Biochemist: A binder at this site on a bacterial SnoaL-like domain-containing protein faces acidic side chains, hydrophobic ones and a loop rich in proline and glycine. How does one small surface suit them all?

The target is: MKIELPEPLASYLAAEKITDTEVLERCFAKDATVRDEGQTYKGLEAIKSWKQASQAKYQYSIEPLSSSQEGQTVTLLARLTGNFPGSPVELSYTVVLVDDKIASLEIR

The starting 83-residue minibinder is: GLSASERFAELVKRLLAKASPADKARPKNRPPKSFNRFARAFYRRHGVYALPDDVLDEVDRAFYEMVDSTDPDAVLARLEKYL

Structure prediction before any mutation:
Amino acid sequence: MKIELPEPLASYLAAEKITDTEVLERCFAKDATVRDEGQTYKGLEAIKSWKQASQAKYQYSIEPLSSSQEGQTVTLLARLTGNFPGSPVELSYTVVLVDDKIASLEIR
Amino acid sequence: GLSASERFAELVKRLLAKASPADKARPKNRPPKSFNRFARAFYRRHGVYALPDDVLDEVDRAFYEMVDSTDPDAVLARLEKYL
């Protein structure tokens, strides 16, 4: 079953497996934030660095399990399968969209 | 054959089965020891915080060592000593 997602989020998830961060400039607002692992990354430069560091350590695939949208907020539950102990796991993505771009992303 | 990841999860389940009733009664929503998103997700899903503190410390250590290690069998063998 395919889960339909707004374009910037769908594009972001498709890019999870590549090292080219130029896609992030198209998906994220200029002043967007990412919150992951207790840290906050603000702006495209910080977000690119965060993404590159994560990809350097882990190899994983992402399967959307469910999503819902209320206004401009998308909540996504995804299954991640990869090279970490106890794989697979489920993570929750909370995404706020502004002008068809990701304004904030929180991974829990 | 189970993968190293599956063997890790199975060992944790066995350790949880040995946890005392008092340990199992503790709330699962206490803060995770690790900030790593994969470890936190695993710990929440499987109730790892019900383990005694010394066992929990070893499970957390094993999690990180298996991510960085080319010898997951050695890490799993160390964890098995807590059964």

Structural biologist: We can compare each variant with the incumbent, the best design so far. Structures and mutation effects alike are inferred from computation, not measured.

Biochemist: Take S5Y+F35N+Y64E. Binder S5 hydrogen-bonds to the backbone of target G86 and S87, F35 grazes target E37, and Y64 has no steady partner. Which binds more tightly, variant or start?

Structural biologist: The variant is predicted to, and becomes the incumbent. Y5 lies against target N83, F84 and P85, N35 against target E37, and E64 brushes target K57. Covering the loop with a ring may help, but the three effects are not separated.

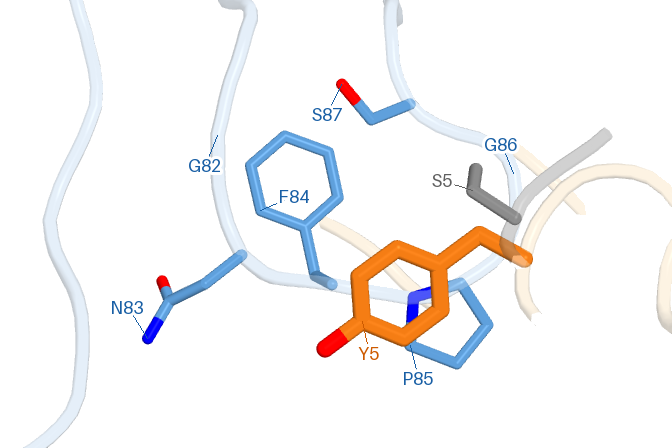
S5Y beside target N83 to S87, with the old side chain gray, the new one orange and target residues blue. Only one of the repeated predictions is pictured each time, with dashes for its possible hydrogen bonds; the text follows the consensus of the predictions, so the two can differ.

Biochemist: Binder F63 rests on target P85. Does F63V tighten or loosen the modelled complex?

Structural biologist: Neither appreciably, so the incumbent stays. Valine hardly reaches P85, but binder Y5 and A9 gain contacts with target G86, perhaps compensating.

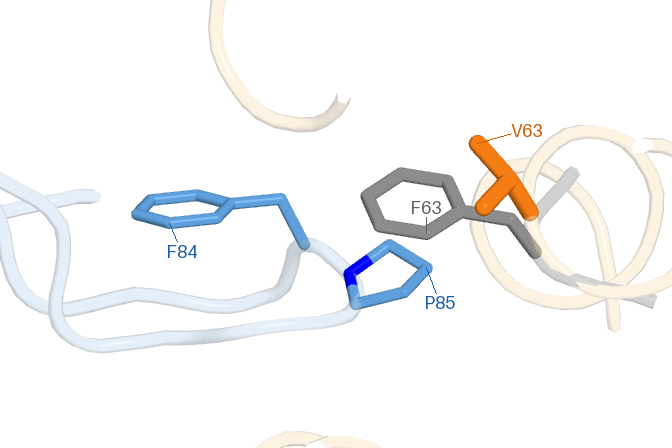
F63V beside target F84 and P85.

Biochemist: Binder N35 touches target E37, and N36 hydrogen-bonds to target Y58. Is N35F+N36S better, worse or the same?

Structural biologist: About the same in the prediction, and it is not kept. F35 only skims E37, while serine preserves the bond to Y58, suggesting that either small polar residue serves at 36.

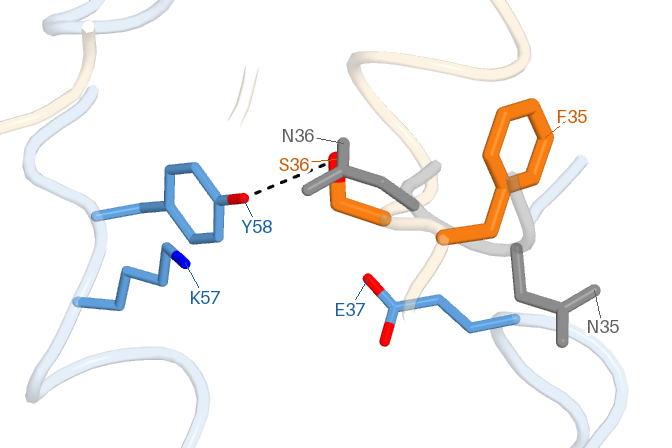
N35F+N36S beside target E37, K57 and Y58.

Biochemist: Back at the contact with target P85, predict the consequence of F63L.

Structural biologist: Probably weaker engagement. Leucine still meets P85, and binder R45 trades the backbone of target P88 for a salt bridge with target E90. The contacts don't explain why valine is tolerated and leucine is not.

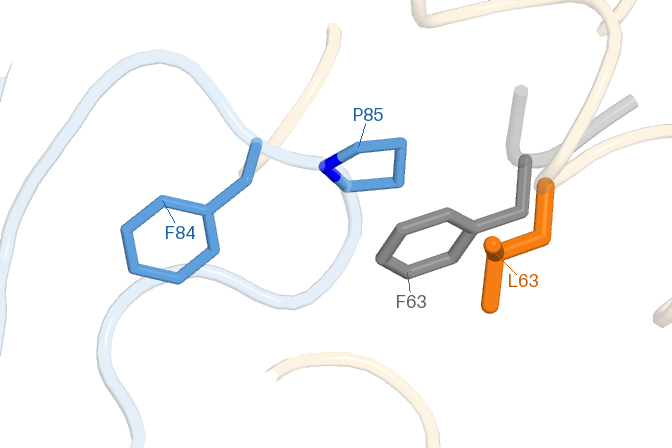
F63L beside target F84 and P85.

Biochemist: Binder A9 has no steady target contact. Does A9V push affinity up or down?

Structural biologist: Up, in the model, and V9 is carried forward. It only grazes target G86, but binder Y5 gains a hydrogen bond to target N83, and binder R37 reaches target Y60 and I107. The larger side chain may subtly reseat the binder.

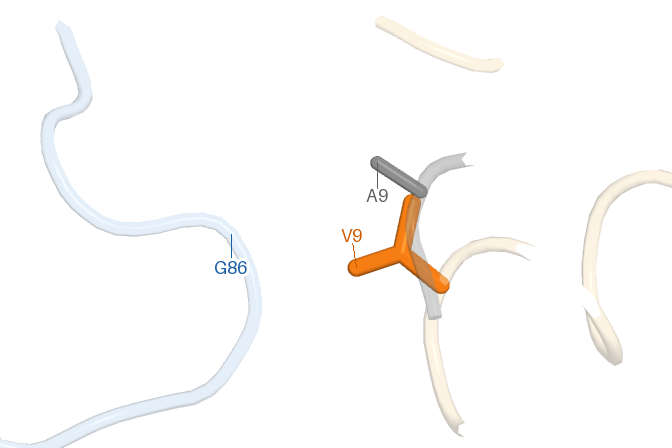
A9V beside target G86.

Biochemist: Binder R37 salt-bridges target D36, hydrogen-bonds to target S54 and Y60, and lies against target L91 and I107. Binder R40 pairs with target D36 and E37, while F63 covers target F84 and P85. What happens with R37T+R40A+F63M?

Structural biologist: Predicted binding falls steeply. The binder cannot be placed reliably, so its contacts are unknown. Removing both positive charges from the acidic patch is a plausible cause, though no mutation is isolated.

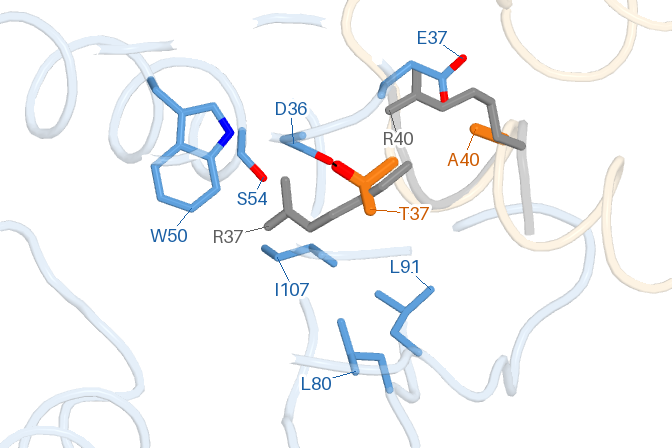
R37T+R40A beside target D36, E37, S54 and L91.

Biochemist: Y5R+N36D+R37A changes that same R37, the ring on target N83 to P85, and the partner of target Y58. Which binds more tightly, variant or incumbent?

Structural biologist: The incumbent, by prediction. R5 keeps the loop contacts and the new aspartate pairs with target K57, but A37 merely touches target E37. The new salt bridge apparently cannot offset losing the arginine's network.

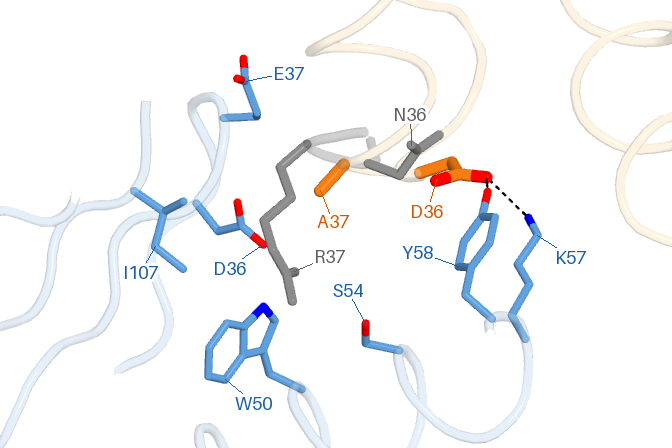
N36D+R37A beside target D36, E37, K57 and Y58.

Biochemist: Binder F42 sits on target G86, and R37 pairs with target D36. Does R37L+F42S tighten or loosen the complex?

Structural biologist: It greatly loosens the modelled complex. L37 touches target I107, and S42 bonds to the backbone of target P85. Leucine offers packing without charge, which probably falls short, though losing the F42 ring may also matter.

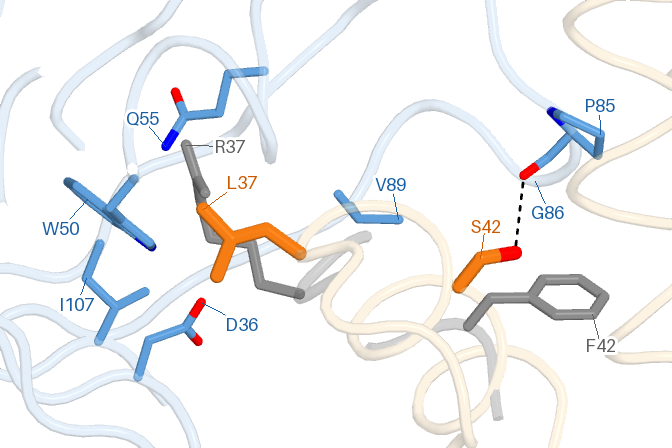
R37L+F42S beside target D36, P85, G86 and I107.

Biochemist: Binder R40 bridges target D36 and E37, while K81 has no steady target contact. Is R40F+K81A better, worse or the same?

Structural biologist: Far worse, as computed. F40 leans on target E37 but cannot form salt bridges, and A81 still has no partner. That points to position 40, without excluding an indirect effect from 81.

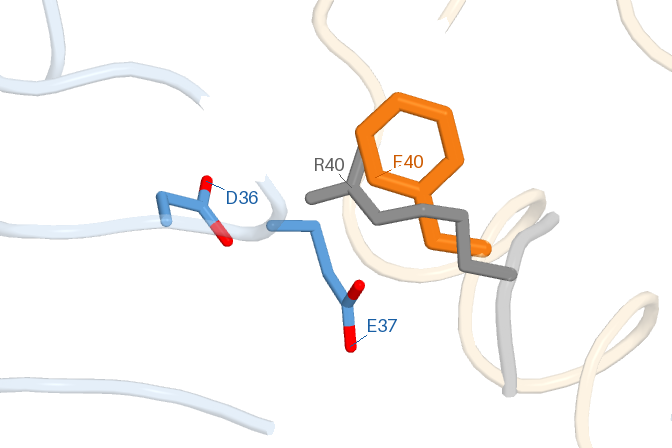
R40F beside target D36 and E37.

Biochemist: Binder F8 touches target P85, and F38 nestles among target Y58, Y60, L80 and F84. Predict the consequence of F8Y+F38V.

Structural biologist: Probably weaker engagement. Y8 retains P85, while V38 meets target Y58, F84 and V89 but misses Y60 and L80. Valine may underfill this hydrophobic pocket, although the added hydroxyl at 8 could contribute.

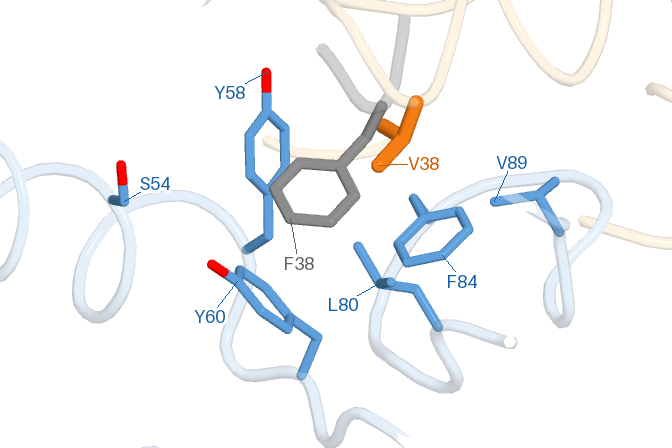
F38V among target Y58, Y60, L80, F84 and V89.

Biochemist: R37G alone removes the helix 3 side chain that reaches target D36, S54 and Y60. Does affinity go up or down?

Structural biologist: Down, in the prediction. Glycine scarcely touches target D36 and E37. This isolates position 37, with the cost probably coming from lost contacts and perhaps a less stable helix.

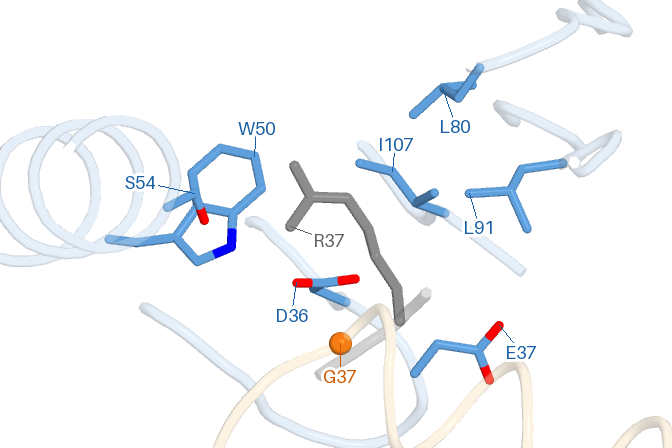
R37G beside target D36, E37, S54 and L91.

Biochemist: Binder Y5 covers target N83 to P85, and N35 now brushes target Q39. What happens with Y5S+N35D?

Structural biologist: Binding is expected to drop. D35 still brushes Q39, but serine only skims target F84 and P85. Lost loop coverage is the likelier cause, though extra negative charge near the acidic patch could hurt too.

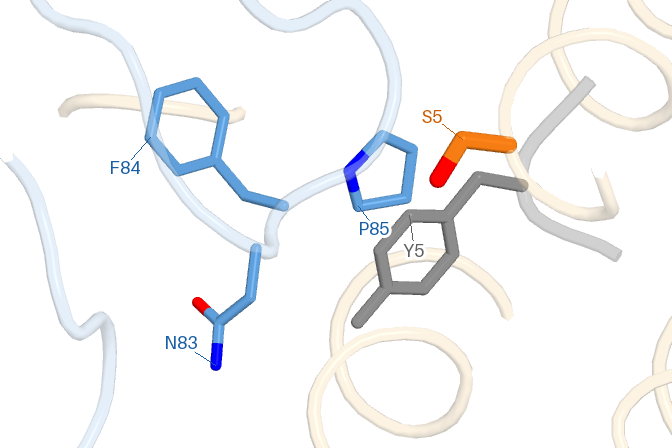
Y5S beside target N83, F84 and P85.

Biochemist: Y5P replaces that loop-covering ring and nothing else. Which binds more tightly, variant or incumbent?

Structural biologist: The model favors the incumbent. Proline keeps just a glancing contact with target P85. That supports a role for the ring, although proline may also disturb helix 1.

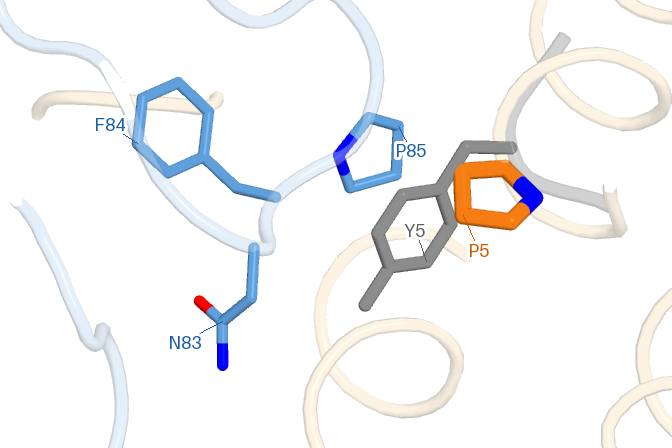
Y5P beside target N83, F84 and P85.

Biochemist: R37E reverses the charge paired with target D36. Does it tighten or loosen the complex?

Structural biologist: It loosens the modelled complex greatly. The glutamate still bonds to target S54 and touches target L91, but sits close to the negative D36. Repulsion would explain a larger penalty than glycine incurs.

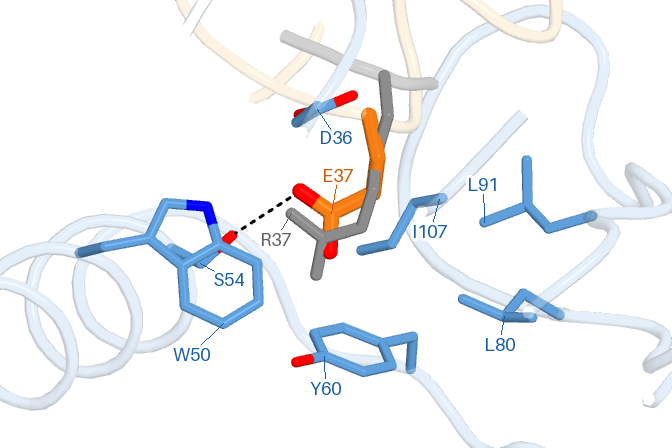
R37E beside target D36, S54, Y60 and L91.

Biochemist: In helix 4, binder F63 covers target F84 and P85, and E64 salt-bridges target K57. Is F63Y+E64M better, worse or the same?

Structural biologist: Better by prediction, and it becomes the incumbent. Y63 stays on P85 and hydrogen-bonds to its backbone, while M64 has no steady partner. The new bond may outweigh the lost salt bridge and some contacts shed by binder Y5 and R37, but neither mutation can be credited alone.

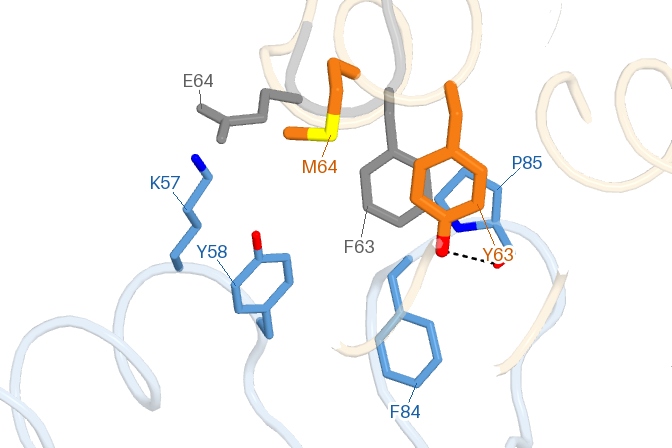
F63Y+E64M beside target K57, Y58, F84 and P85.

Biochemist: Binder Y5 still lies on target N83 to P85, and P27, in a binder loop, has no steady target contact. Predict the consequence of Y5N+P27F.

Structural biologist: Probably weaker engagement. N5 bonds to target N83 and touches F84 and P85, while F27 finds no partner. Asparagine may cover the loop less well, or losing proline may alter the binder's shape.

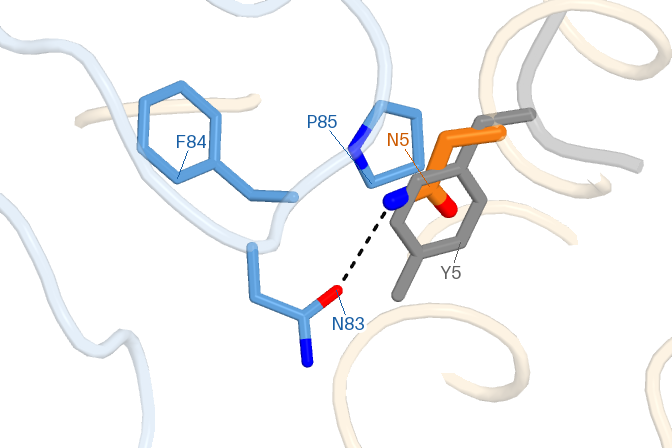
Y5N beside target N83, F84 and P85.

Biochemist: Binder A41 touches target V89, N35 bonds to the backbone of target E37, and Y5 covers the loop. Does Y5W+N35E+A41M push affinity up or down?

Structural biologist: Sharply down, as computed, with no trustworthy arrangement to inspect. Crowding at 5 or 41, or repulsion at 35, is possible but conjectural.

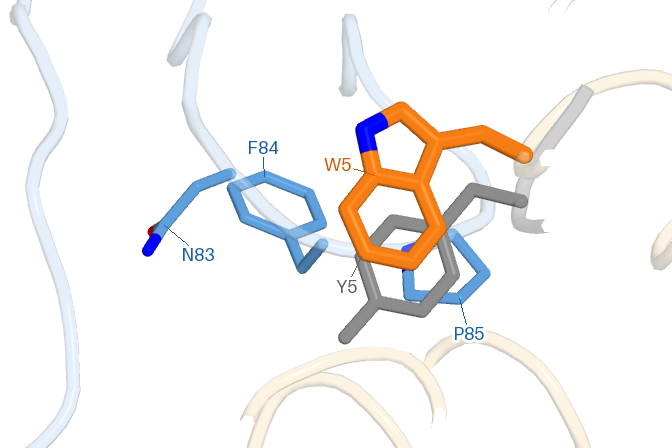
Y5W beside target N83, F84 and P85.

Biochemist: Which design ranks best overall?

Structural biologist: The one carrying S5Y+A9V+F35N+F63Y+Y64M relative to the start, which it far outranks, with a confidently predicted interface.

Its sequence is: GLSAYERFVELVKRLLAKASPADKARPKNRPPKSNNRFARAFYRRHGVYALPDDVLDEVDRAYMEMVDSTDPDAVLARLEKYL

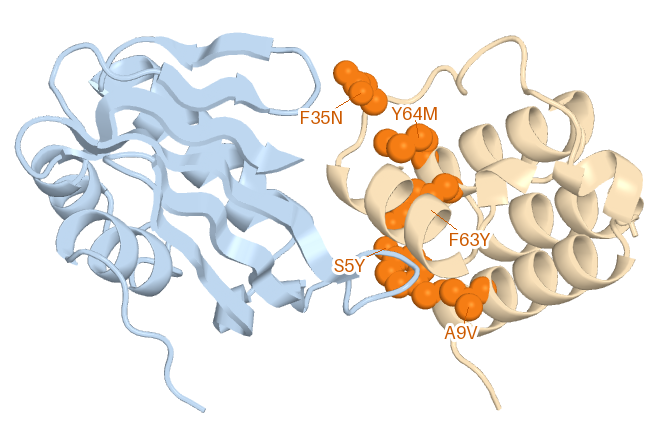
The final complex, with the target pale blue, the binder pale orange and side chains that differ from the start as orange spheres.

Biochemist: So what does this target want from a binder?

Structural biologist: The predictions favor arginine at binder position 37, pairing with target D36 and E37, beside a large hydrophobic residue like F38 in the pocket lined by target Y58, Y60, L80 and F84. Binder R40 also seems worth keeping, although it is not among the final design's contacts.

Around target P85 they favor aromatic rings: binder Y5, F8 and Y63, the last adding a bond to the target backbone. Valine is preferred to alanine at binder position 9, and a small polar residue at 36 suits target Y58.

They argue against an acid or glycine at 37 and proline at 5. Less certainly, because those mutations come in combinations, they disfavor shrinking the rings at 5 and 38 or removing the positive charge at 40.